A nanobody against ferrous iron transport protein A

The starting design is a 122-residue nanobody modelled against bacterial ferrous iron transport protein A, with all three CDR loops and part of its framework touching the target. Every structure and binding outcome here is computed, and none is measured. Residues are numbered sequentially along each chain, without an antibody numbering scheme.

Target sequence: MDRISIIDLKKGEQAVIVSHHGGRVFERRMSSLGLRPNAVIKKISSQLFRGPVTVQVGNSQVALGHGMARRIYVERIGNE

Starting design: QVQLQESGGGLVQPGGSLRLSCSASGSIRRIRNAGWYRQALGKQRELVANILSSGNTYYIDSVKGRFTISRDNAKNMVYLQMNSLKPEDTAVYFCNAYVKPRDPSRPGENYWGQGTQVTVSS

Structure prediction before any mutation:
């Protein structure tokens, strides 16, 4: 399948979350922020050299540390 | 103005099959991605499968080979064929879909259905 982590998503791209790579605490935390499987996200910003990543999910923006962002896998769906 | 409605749940013996349907209605331009979640008594909802506009599908390990998700874009329908059912599949099954509204100025959004009960008795 064509899945990548949020880290590899380009600024401005939309994607669907397809899985998490973490324990149940991580999954619950991401789900409480709306970052659950089948949610649509858009990458808003990222810092160079392993900096934080900000994504839009619904009407919220969520900033994730690099370590958290790399554990969320997505498939790109285009901006349309 | 978008509504999702599940159907096809019921009581079935272990080893049996059910086909769930999710009908999306309202001012819909298209479904971009859809999935099925389930929630067993006393547990958190968990993804079972999803299907993207690309046609790509994703399943949790416990249902691989037994469940098949599919969609009919012309009818705004999403299906879950459940074969070789086990008692641990007993749960309320919820449709979740990201829908682009007919009005292009409105953003897409994930919607939930009300759920349909699947009970696998042993």
């Amino acid at each position: 399948m064509d899945r990548i982590s949020i880290i590899d998503l380009k600024k401005g791209e939309q994607a669907v979350i397809v899985s998490h790579h973490g324990g149940r605490v991580f999954e619950r935390r991401m789900s409480s922020l709306g970052l659950r499987p089948n949610a649509v996200i858009k990458k808003i910003s990222s810092q160079l050299f392993r900096g934080p990543v900000t994504v839009q999910v619904g009407n919220s923006q969520v900033a994730l540390g690099h370590g958290m962002a790399r554990r969320i896998y997505v498939e790109r769906i285009g901006n349309e | 103005q978008v509504q999702l409605q599940e159907s096809g749940g019921g009581l079935v013996q272990p080893g049996g099959s059910l086909r769930l349907s999710c009908s999306a209605s309202g001012s819909i331009r298209r479904i971009r991605n859809a999935g099925w979640y389930r929630q067993a008594l006393g547990k958190q909802r968990e993804l079972v499968a999803n299907i993207l506009s690309s046609g790509n599908t994703y399943y949790i390990d416990s249902v691989k080979g037994r469940f098949t998700i599919s969609r009919d874009n012309a009818k705004n329908m999403v299906y879950l064929q459940m074969n070789s059912l086990k008692p641990e599949d007993t749960a309320v099954y919820f449709c979740n879909a990201y829908v682009k509204p007919r009005d292009p100025s409105r953003p897409g959004e994930n919607y939930w259905g009300q759920g349909t009960q699947v009970t696998v008795s042993s």

The target's loop residue Asn38 takes hydrogen bonds from binder Asn33, Asn50, Asn96 and Asn110. In CDR2, Ser54, Asn56 and Tyr58 hydrogen-bond to target Glu75, while Leu52 and Tyr58 lie against target Val16 and Val18, respectively. CDR1 reaches the target's C-terminal tail through Arg30 and Arg32, and framework Tyr37 and Leu47 meet target Pro37. Each round alters the working design, the best so far, and is compared with it.

Round 1 pairs A34D in CDR1 with Y58R in CDR2, and computed binding goes down sharply. Ala34 only grazes target Asn38, whereas Tyr58 covers target Val18 and hydrogen-bonds to Glu75. The variant has no reliable pose, so its contacts are unknown. Arginine could pair with Glu75, but may be a poor substitute for a ring against valine.

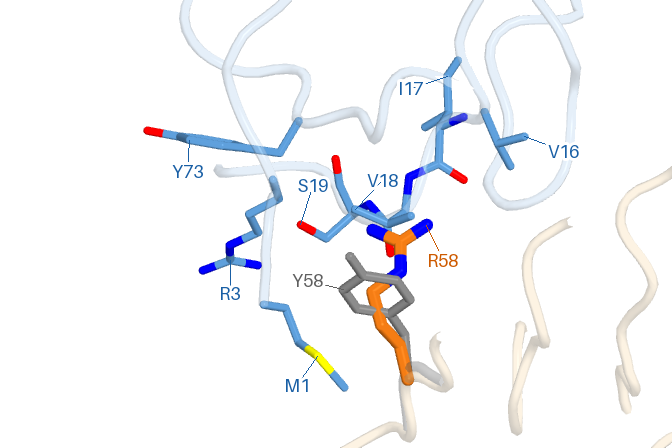
Y58R overlaid on the earlier pose near target Val16, Val18 and Tyr73, with the old side chain gray, the new one orange and target residues blue. The close-ups each come from a single predicted structure, whose polar contacts are dashed; some don't hold up in repeat predictions, and the text doesn't count them.

Round 2, N33L with Y58P, brings a large predicted loss. Asn33 rests on target Val16 and hydrogen-bonds to both the side chain and backbone of Asn38. Leucine's side chain cannot make such bonds, and proline lacks the reach and hydroxyl of Tyr58. Either could explain why no dependable complex emerges.

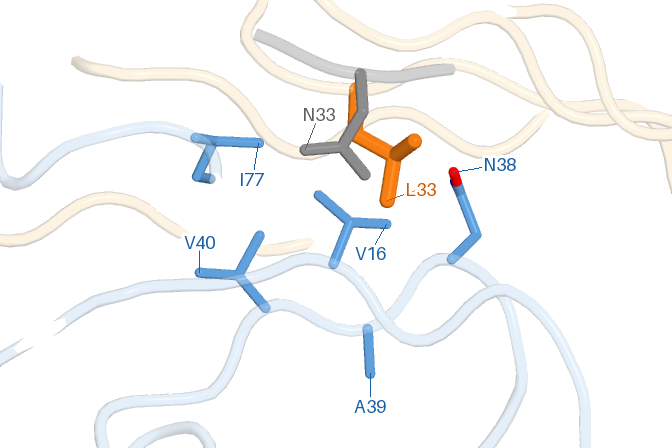
N33L overlaid on the earlier pose near target Val16, Asn38 and Val40.

In round 3, the CDR2 swaps N50Y and N56R give a far poorer predicted binder. The original asparagines hydrogen-bond to target Asn38 and Glu75, respectively. Both replacements are much larger and may crowd these sites, though the pose is too uncertain to show it.

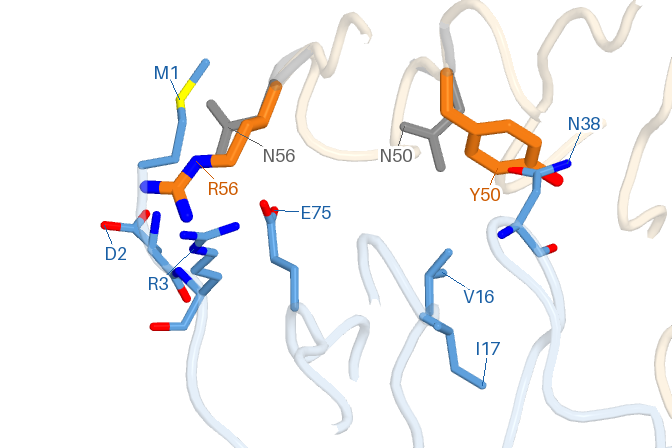
N50Y and N56R overlaid on the earlier pose near target Asn38 and Glu75.

Round 4 makes R32P and A34E in CDR1, and the pair is predicted to be strongly deleterious. Arg32 lies along target Ile77 and hydrogen-bonds to the backbone of Gly78 and Glu80. Proline cannot donate hydrogen bonds, and glutamate adds bulk and charge beside target Asn38. The variant cannot be placed with confidence.

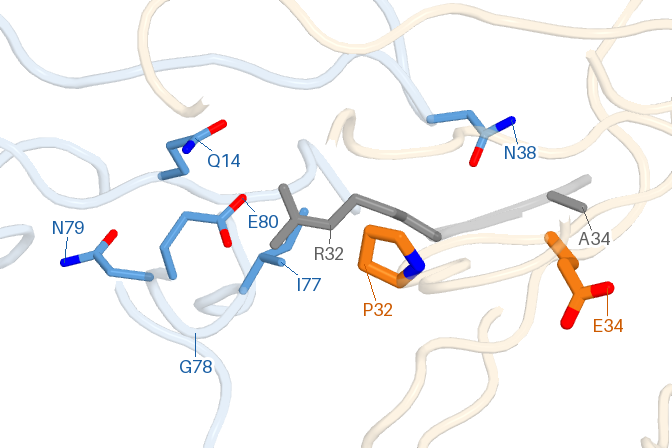
R32P and A34E with target Asn38, Ile77, Gly78 and Glu80.

With N33K and Y98F in round 5, the nanobody is predicted to bind much more weakly. Lysine replaces the compact amide that bonds to target Asn38, while phenylalanine keeps the CDR3 ring that lay on target Val40. N33K is the more drastic change, but without a settled pose or separate tests, the cause stays open.

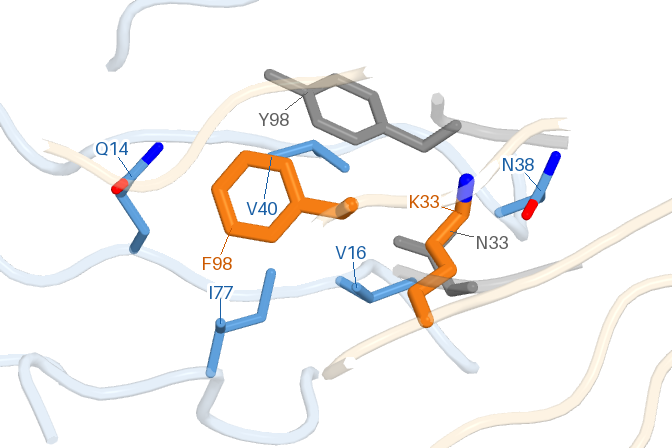
N33K and Y98F with target Val16, Asn38 and Val40.

Round 6 introduces S53K in CDR2 and N110D in CDR3, for a predicted gain. Asn110 hydrogen-bonded to the backbone of target Asn38, and the similarly sized Asp110 instead forms a salt bridge with target Arg36. Binder Asn96 also picks up a hydrogen bond to Arg36, while binder Arg30 loses its bond to target Glu80. Neither serine nor lysine at position 53 has a steady contact here. The new charge pair is a plausible cause, although it is not isolated. Both swaps enter the working design.

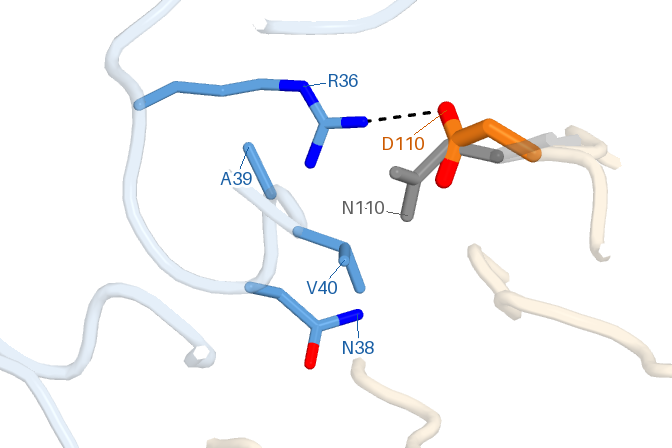
N110D with target Arg36, Asn38 and Val40.

Round 7 tries L52V and N96Y, and computed binding falls steeply. Leu52 in CDR2 spans target Val16, Val18 and Glu75, and Asn96 in CDR3 bonds to target Arg36 and Asn38. No trustworthy pose results. Valine may be too short for the first site, or tyrosine too large for the second.

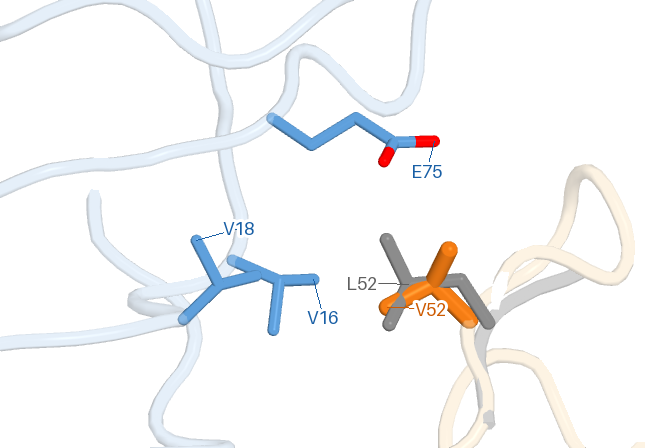
L52V overlaid on the earlier pose near target Val16, Val18 and Glu75.

N33Y and D110G, in round 8, produce a large predicted loss. Glycine removes the carboxylate that pairs with target Arg36, and tyrosine puts a bulky ring where Asn33 bonded to target Asn38. Both may disturb the hold on this target loop, though the new arrangement is unresolved.

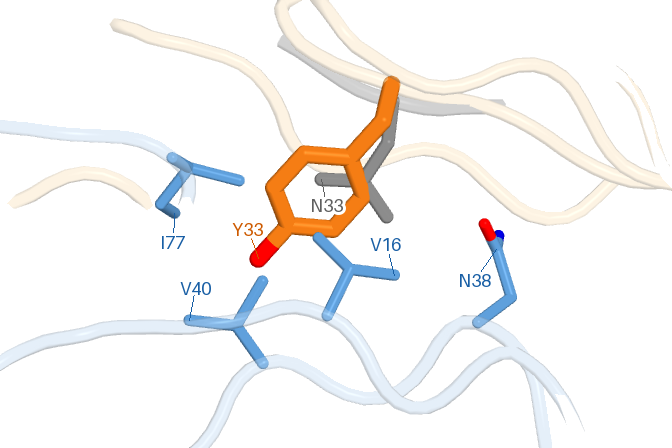
N33Y overlaid on the earlier pose near target Val16, Asn38 and Val40.

Round 9 combines G35P and N96T, a strongly deleterious pair in the prediction. Gly35 in CDR1 only brushes target Asn38, but proline could distort the backbone there. Threonine is polar, yet may not reach target Arg36 and Asn38 as Asn96 does. There is no credible pose to check either idea against.

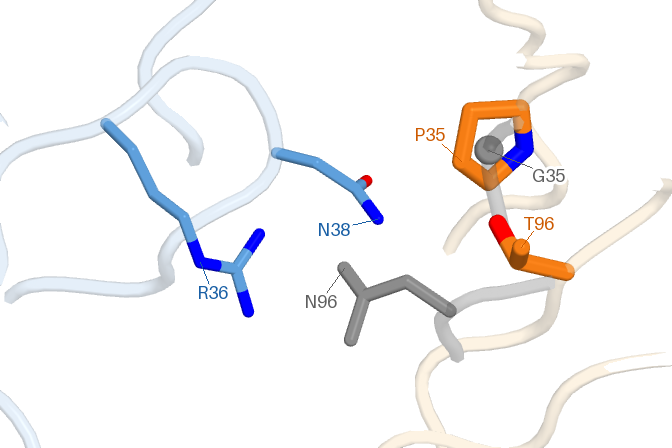
N96T and G35P with target Arg36 and Asn38.

Round 10 applies N33Y, L52S and Y58L, yielding a much poorer predicted binder. Besides replacing the amide at target Asn38, it strips away the leucine covering target Val16 and Val18 and the hydroxyl that bonds to Glu75. The complex is poorly defined, and the swaps' effects cannot be separated.

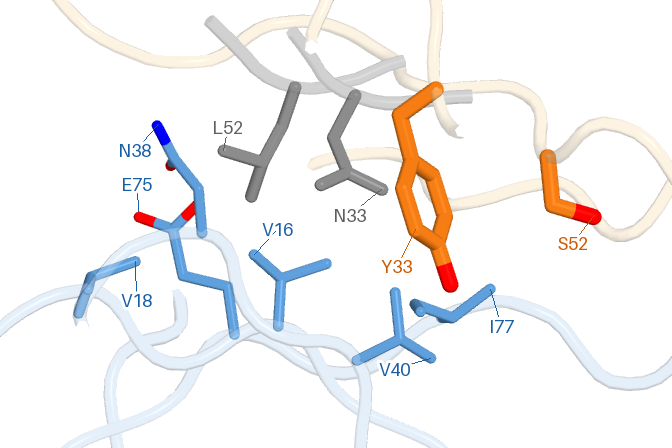
N33Y and L52S with target Val16, Val18, Asn38 and Glu75.

In round 11, N33F and N50S send computed binding far down. Both original asparagines hydrogen-bond to target Asn38. Phenylalanine's ring cannot do so and serine may fall short, which could explain the lack of a reliable pose. Every variant at position 33 has lost heavily, but each carried another swap too.

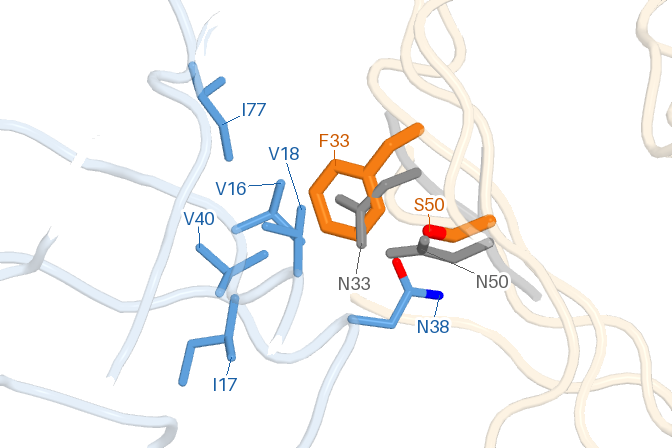
N33F and N50S with target Val16, Asn38 and Val40.

The round 12 variant, R32Y with Y58F, is predicted to bind far more weakly. Tyr32 still lies against target Ile77, but lacks the arginine's hydrogen bond to that residue's backbone and its contact with Glu80. Phe58, with no hydroxyl, loses the bond to target Glu75 and only skims Val18. Binder Leu52 also leaves Val18, and framework Gln44 leaves target Arg28. This suggests that rings alone cannot stand in for the lost polar groups.

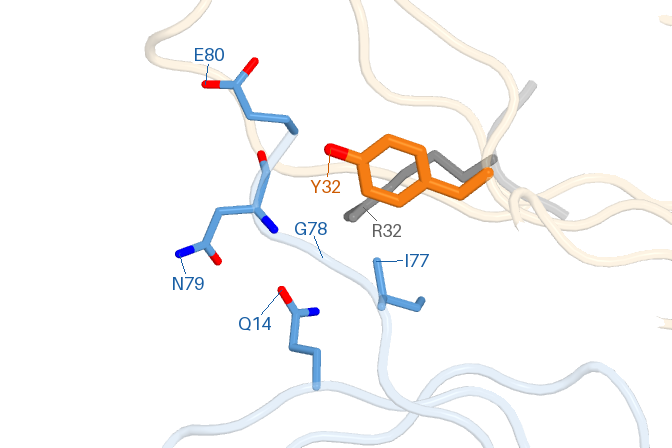
R32Y with target Ile77, Gly78 and Glu80.

Round 13 tests Y58W and N96S, with a large predicted loss. Tryptophan enlarges the ring at target Val18 and drops the hydroxyl directed at Glu75, while serine shortens the link to target Arg36 and Asn38. The pose is uncertain, but both swaps may misplace hydrogen-bonding groups.

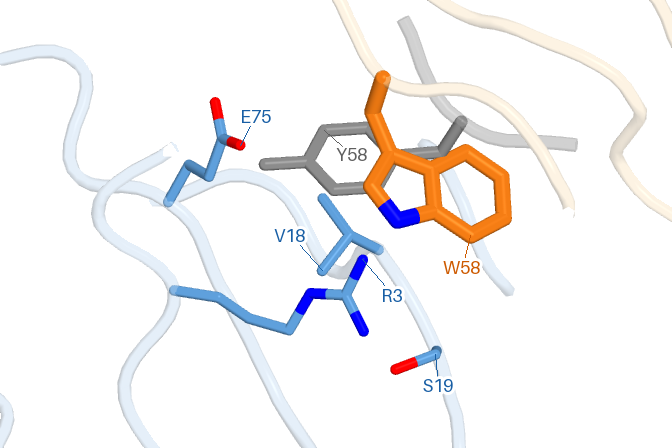
Y58W with target Val18, Ser19 and Glu75.

For R32L and G35P in round 14, computed binding drops markedly. Leucine could keep a nonpolar contact with target Ile77 but not the arginine's hydrogen bond, and proline again restricts the backbone near target Asn38. No convincing placement is found.

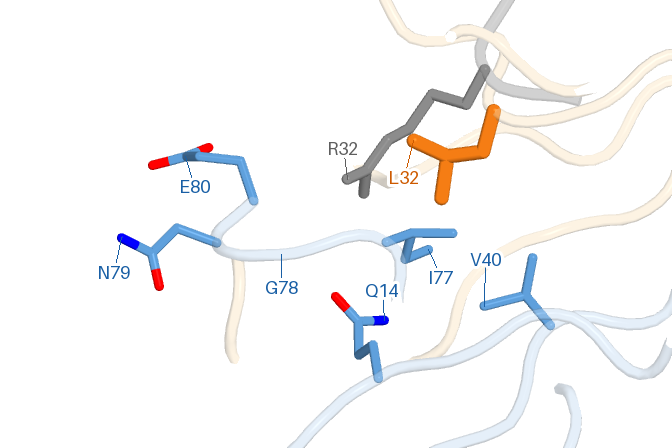
R32L overlaid on the earlier pose near target Ile77, Gly78 and Glu80.

Round 15, R32W with A34T, is predicted to be highly deleterious. A rigid, neutral ring replaces the flexible cation along target Ile77 and Glu80, and a branched side chain replaces alanine near target Asn38. Lost charge or crowding may be responsible, but the modelled complex is too doubtful to say.

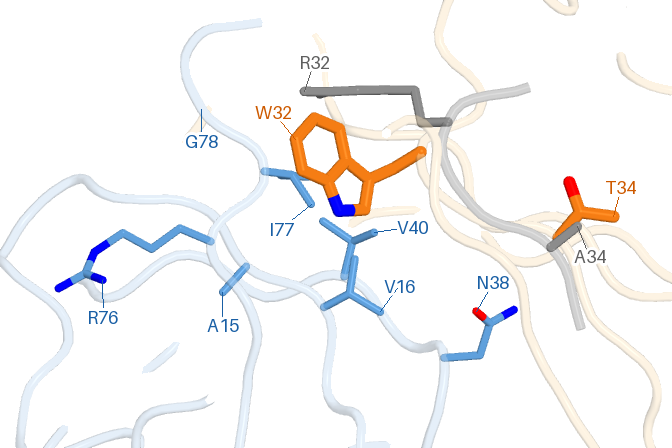
R32W and A34T overlaid on the earlier pose near target Asn38, Arg76 and Ile77.

Round 16 brings R32E, N50F and L52F together, making a far poorer predicted binder with no dependable pose. Glutamate may repel target Glu80. Phe50 cannot keep the side-chain hydrogen bond to target Asn38, and Phe52 adds bulk over target Val16 and Val18.

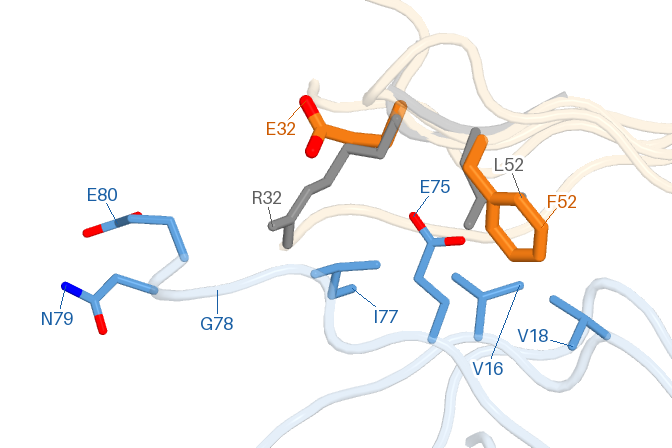
L52F and R32E overlaid on the earlier pose near target Val16, Val18, Glu75 and Glu80.

Round 17 makes Y98V and P101L in CDR3, and computed binding goes up. Tyr98 lay against target Val40, whereas the smaller Val98 nestles among Val16, Asn38 and Val40. Position 101 has no steady contact before or after. The pose shifts, and binder Arg32 trades target Ile77 for a salt bridge with Glu75 and a hydrogen bond to the Arg76 backbone. Binder Tyr37 gains contact with target Arg36, and binder Asn33 leaves target Val16. A compact side chain may let the nanobody settle differently, though removing the proline could also reshape the loop. Both swaps are carried forward.

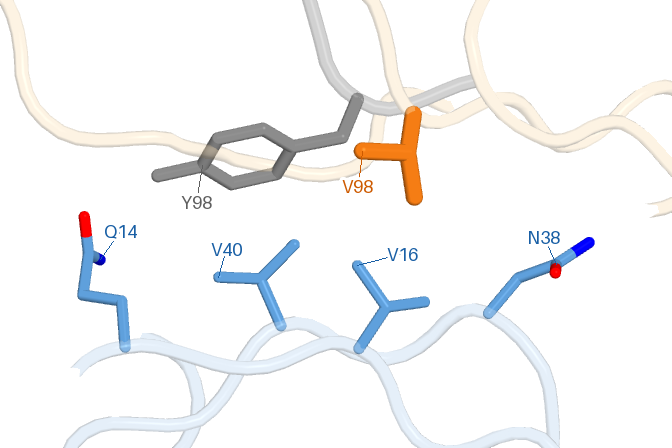
Y98V with target Val16, Asn38 and Val40.

With V99I, G108K and E109T in round 18, all in CDR3, the design is predicted to bind more tightly. Gly108 hydrogen-bonded to target Gln14 through its backbone, and Lys108 instead lays its long side chain against Gln14 and Ile77. Position 99 still has no steady contact, and position 109 still just grazes target Val40. Binder Asn96 switches its hydrogen bond from target Arg36 to Asn38, and Asp110 loses one to the target's Val40 backbone. The added packing may help, as may a more positive charge near the target's acidic tail. All three swaps join the working design.

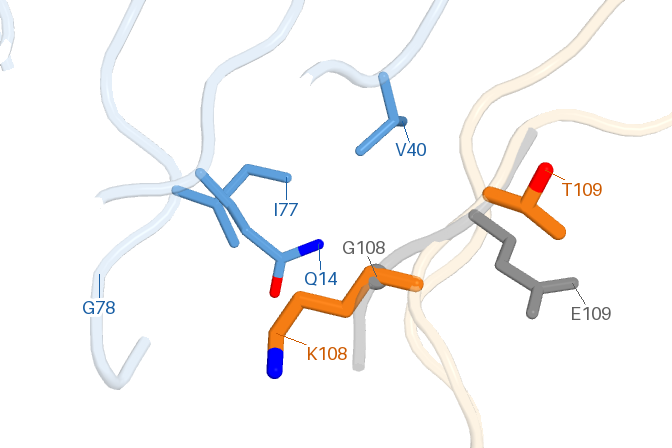
G108K and E109T with target Gln14, Val40 and Ile77.

Round 19 swaps K100S and D110Q in CDR3, and the result is a large predicted loss. Lys100 lies against target Glu80 and hydrogen-bonds to its backbone, but Ser100 keeps no steady contact. Gln110 still touches target Asn38 but cannot form the salt bridge with Arg36. Binder Asn96 gains packing against Asn38, which apparently does not make up for removing the two charges.

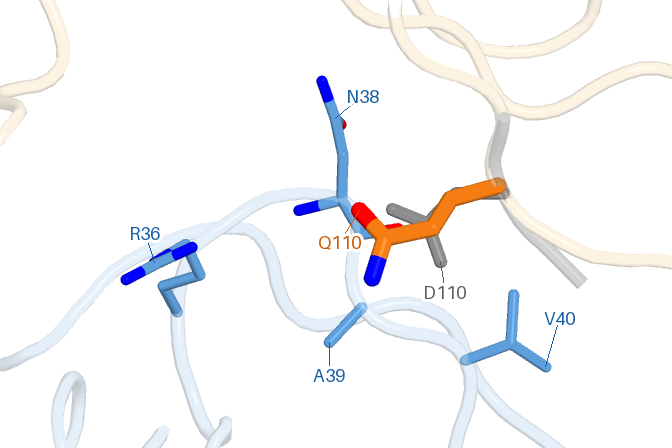
D110Q with target Arg36, Asn38 and Val40.

The best design overall is that of round 18, carrying S53K, Y98V, V99I, P101L, G108K, E109T and N110D. It is a far better predicted binder than the start, and its interface is modelled with confidence.

Final design: QVQLQESGGGLVQPGGSLRLSCSASGSIRRIRNAGWYRQALGKQRELVANILKSGNTYYIDSVKGRFTISRDNAKNMVYLQMNSLKPEDTAVYFCNAVIKLRDPSRPKTDYWGQGTQVTVSS

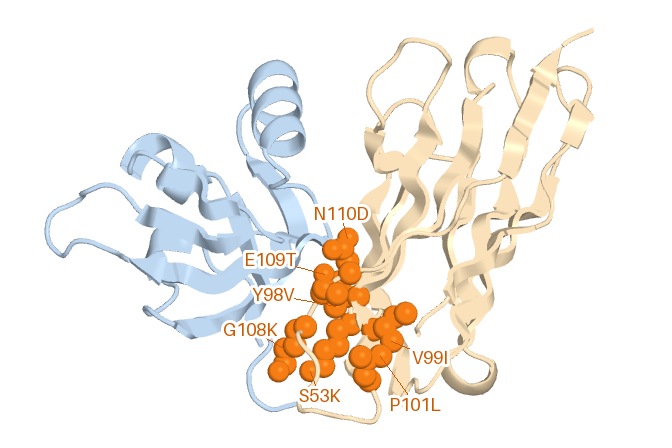
The whole final complex, with the target pale blue, the binder pale orange and side chains that differ from the start as orange spheres.

Against this target, the predictions favor complementary charges around a snug centre. Binder Asp110 supplies a negative charge for target Arg36, where framework Tyr37 and Trp112 also pack, and binder Leu47 rests on target Pro37. The target's acidic side suits long, positive side chains: binder Arg32 forms salt bridges with Glu75 and Glu80, Lys53 now pairs with Glu80, and Lys100 holds the Glu80 backbone. Binder Lys108 covers target Gln14 and Ile77. In the centre, target Asn38 takes compact amides at binder positions 50 and 96, while the target's Val16, Val18 and Val40 take modest aliphatic side chains, Val98 and Leu52.

The predictions disfavor variants that remove the charge at binder positions 32, 100 or 110, resize residues 50, 52 or 96, or put larger or rigid residues at 34 and 35. Variants replacing binder Asn33 or Tyr58 also fare badly, although they were tried only before the pose shifted and neither residue is among the final design's main contacts. Because every round changes more than one residue, these preferences are inferred from combinations of swaps.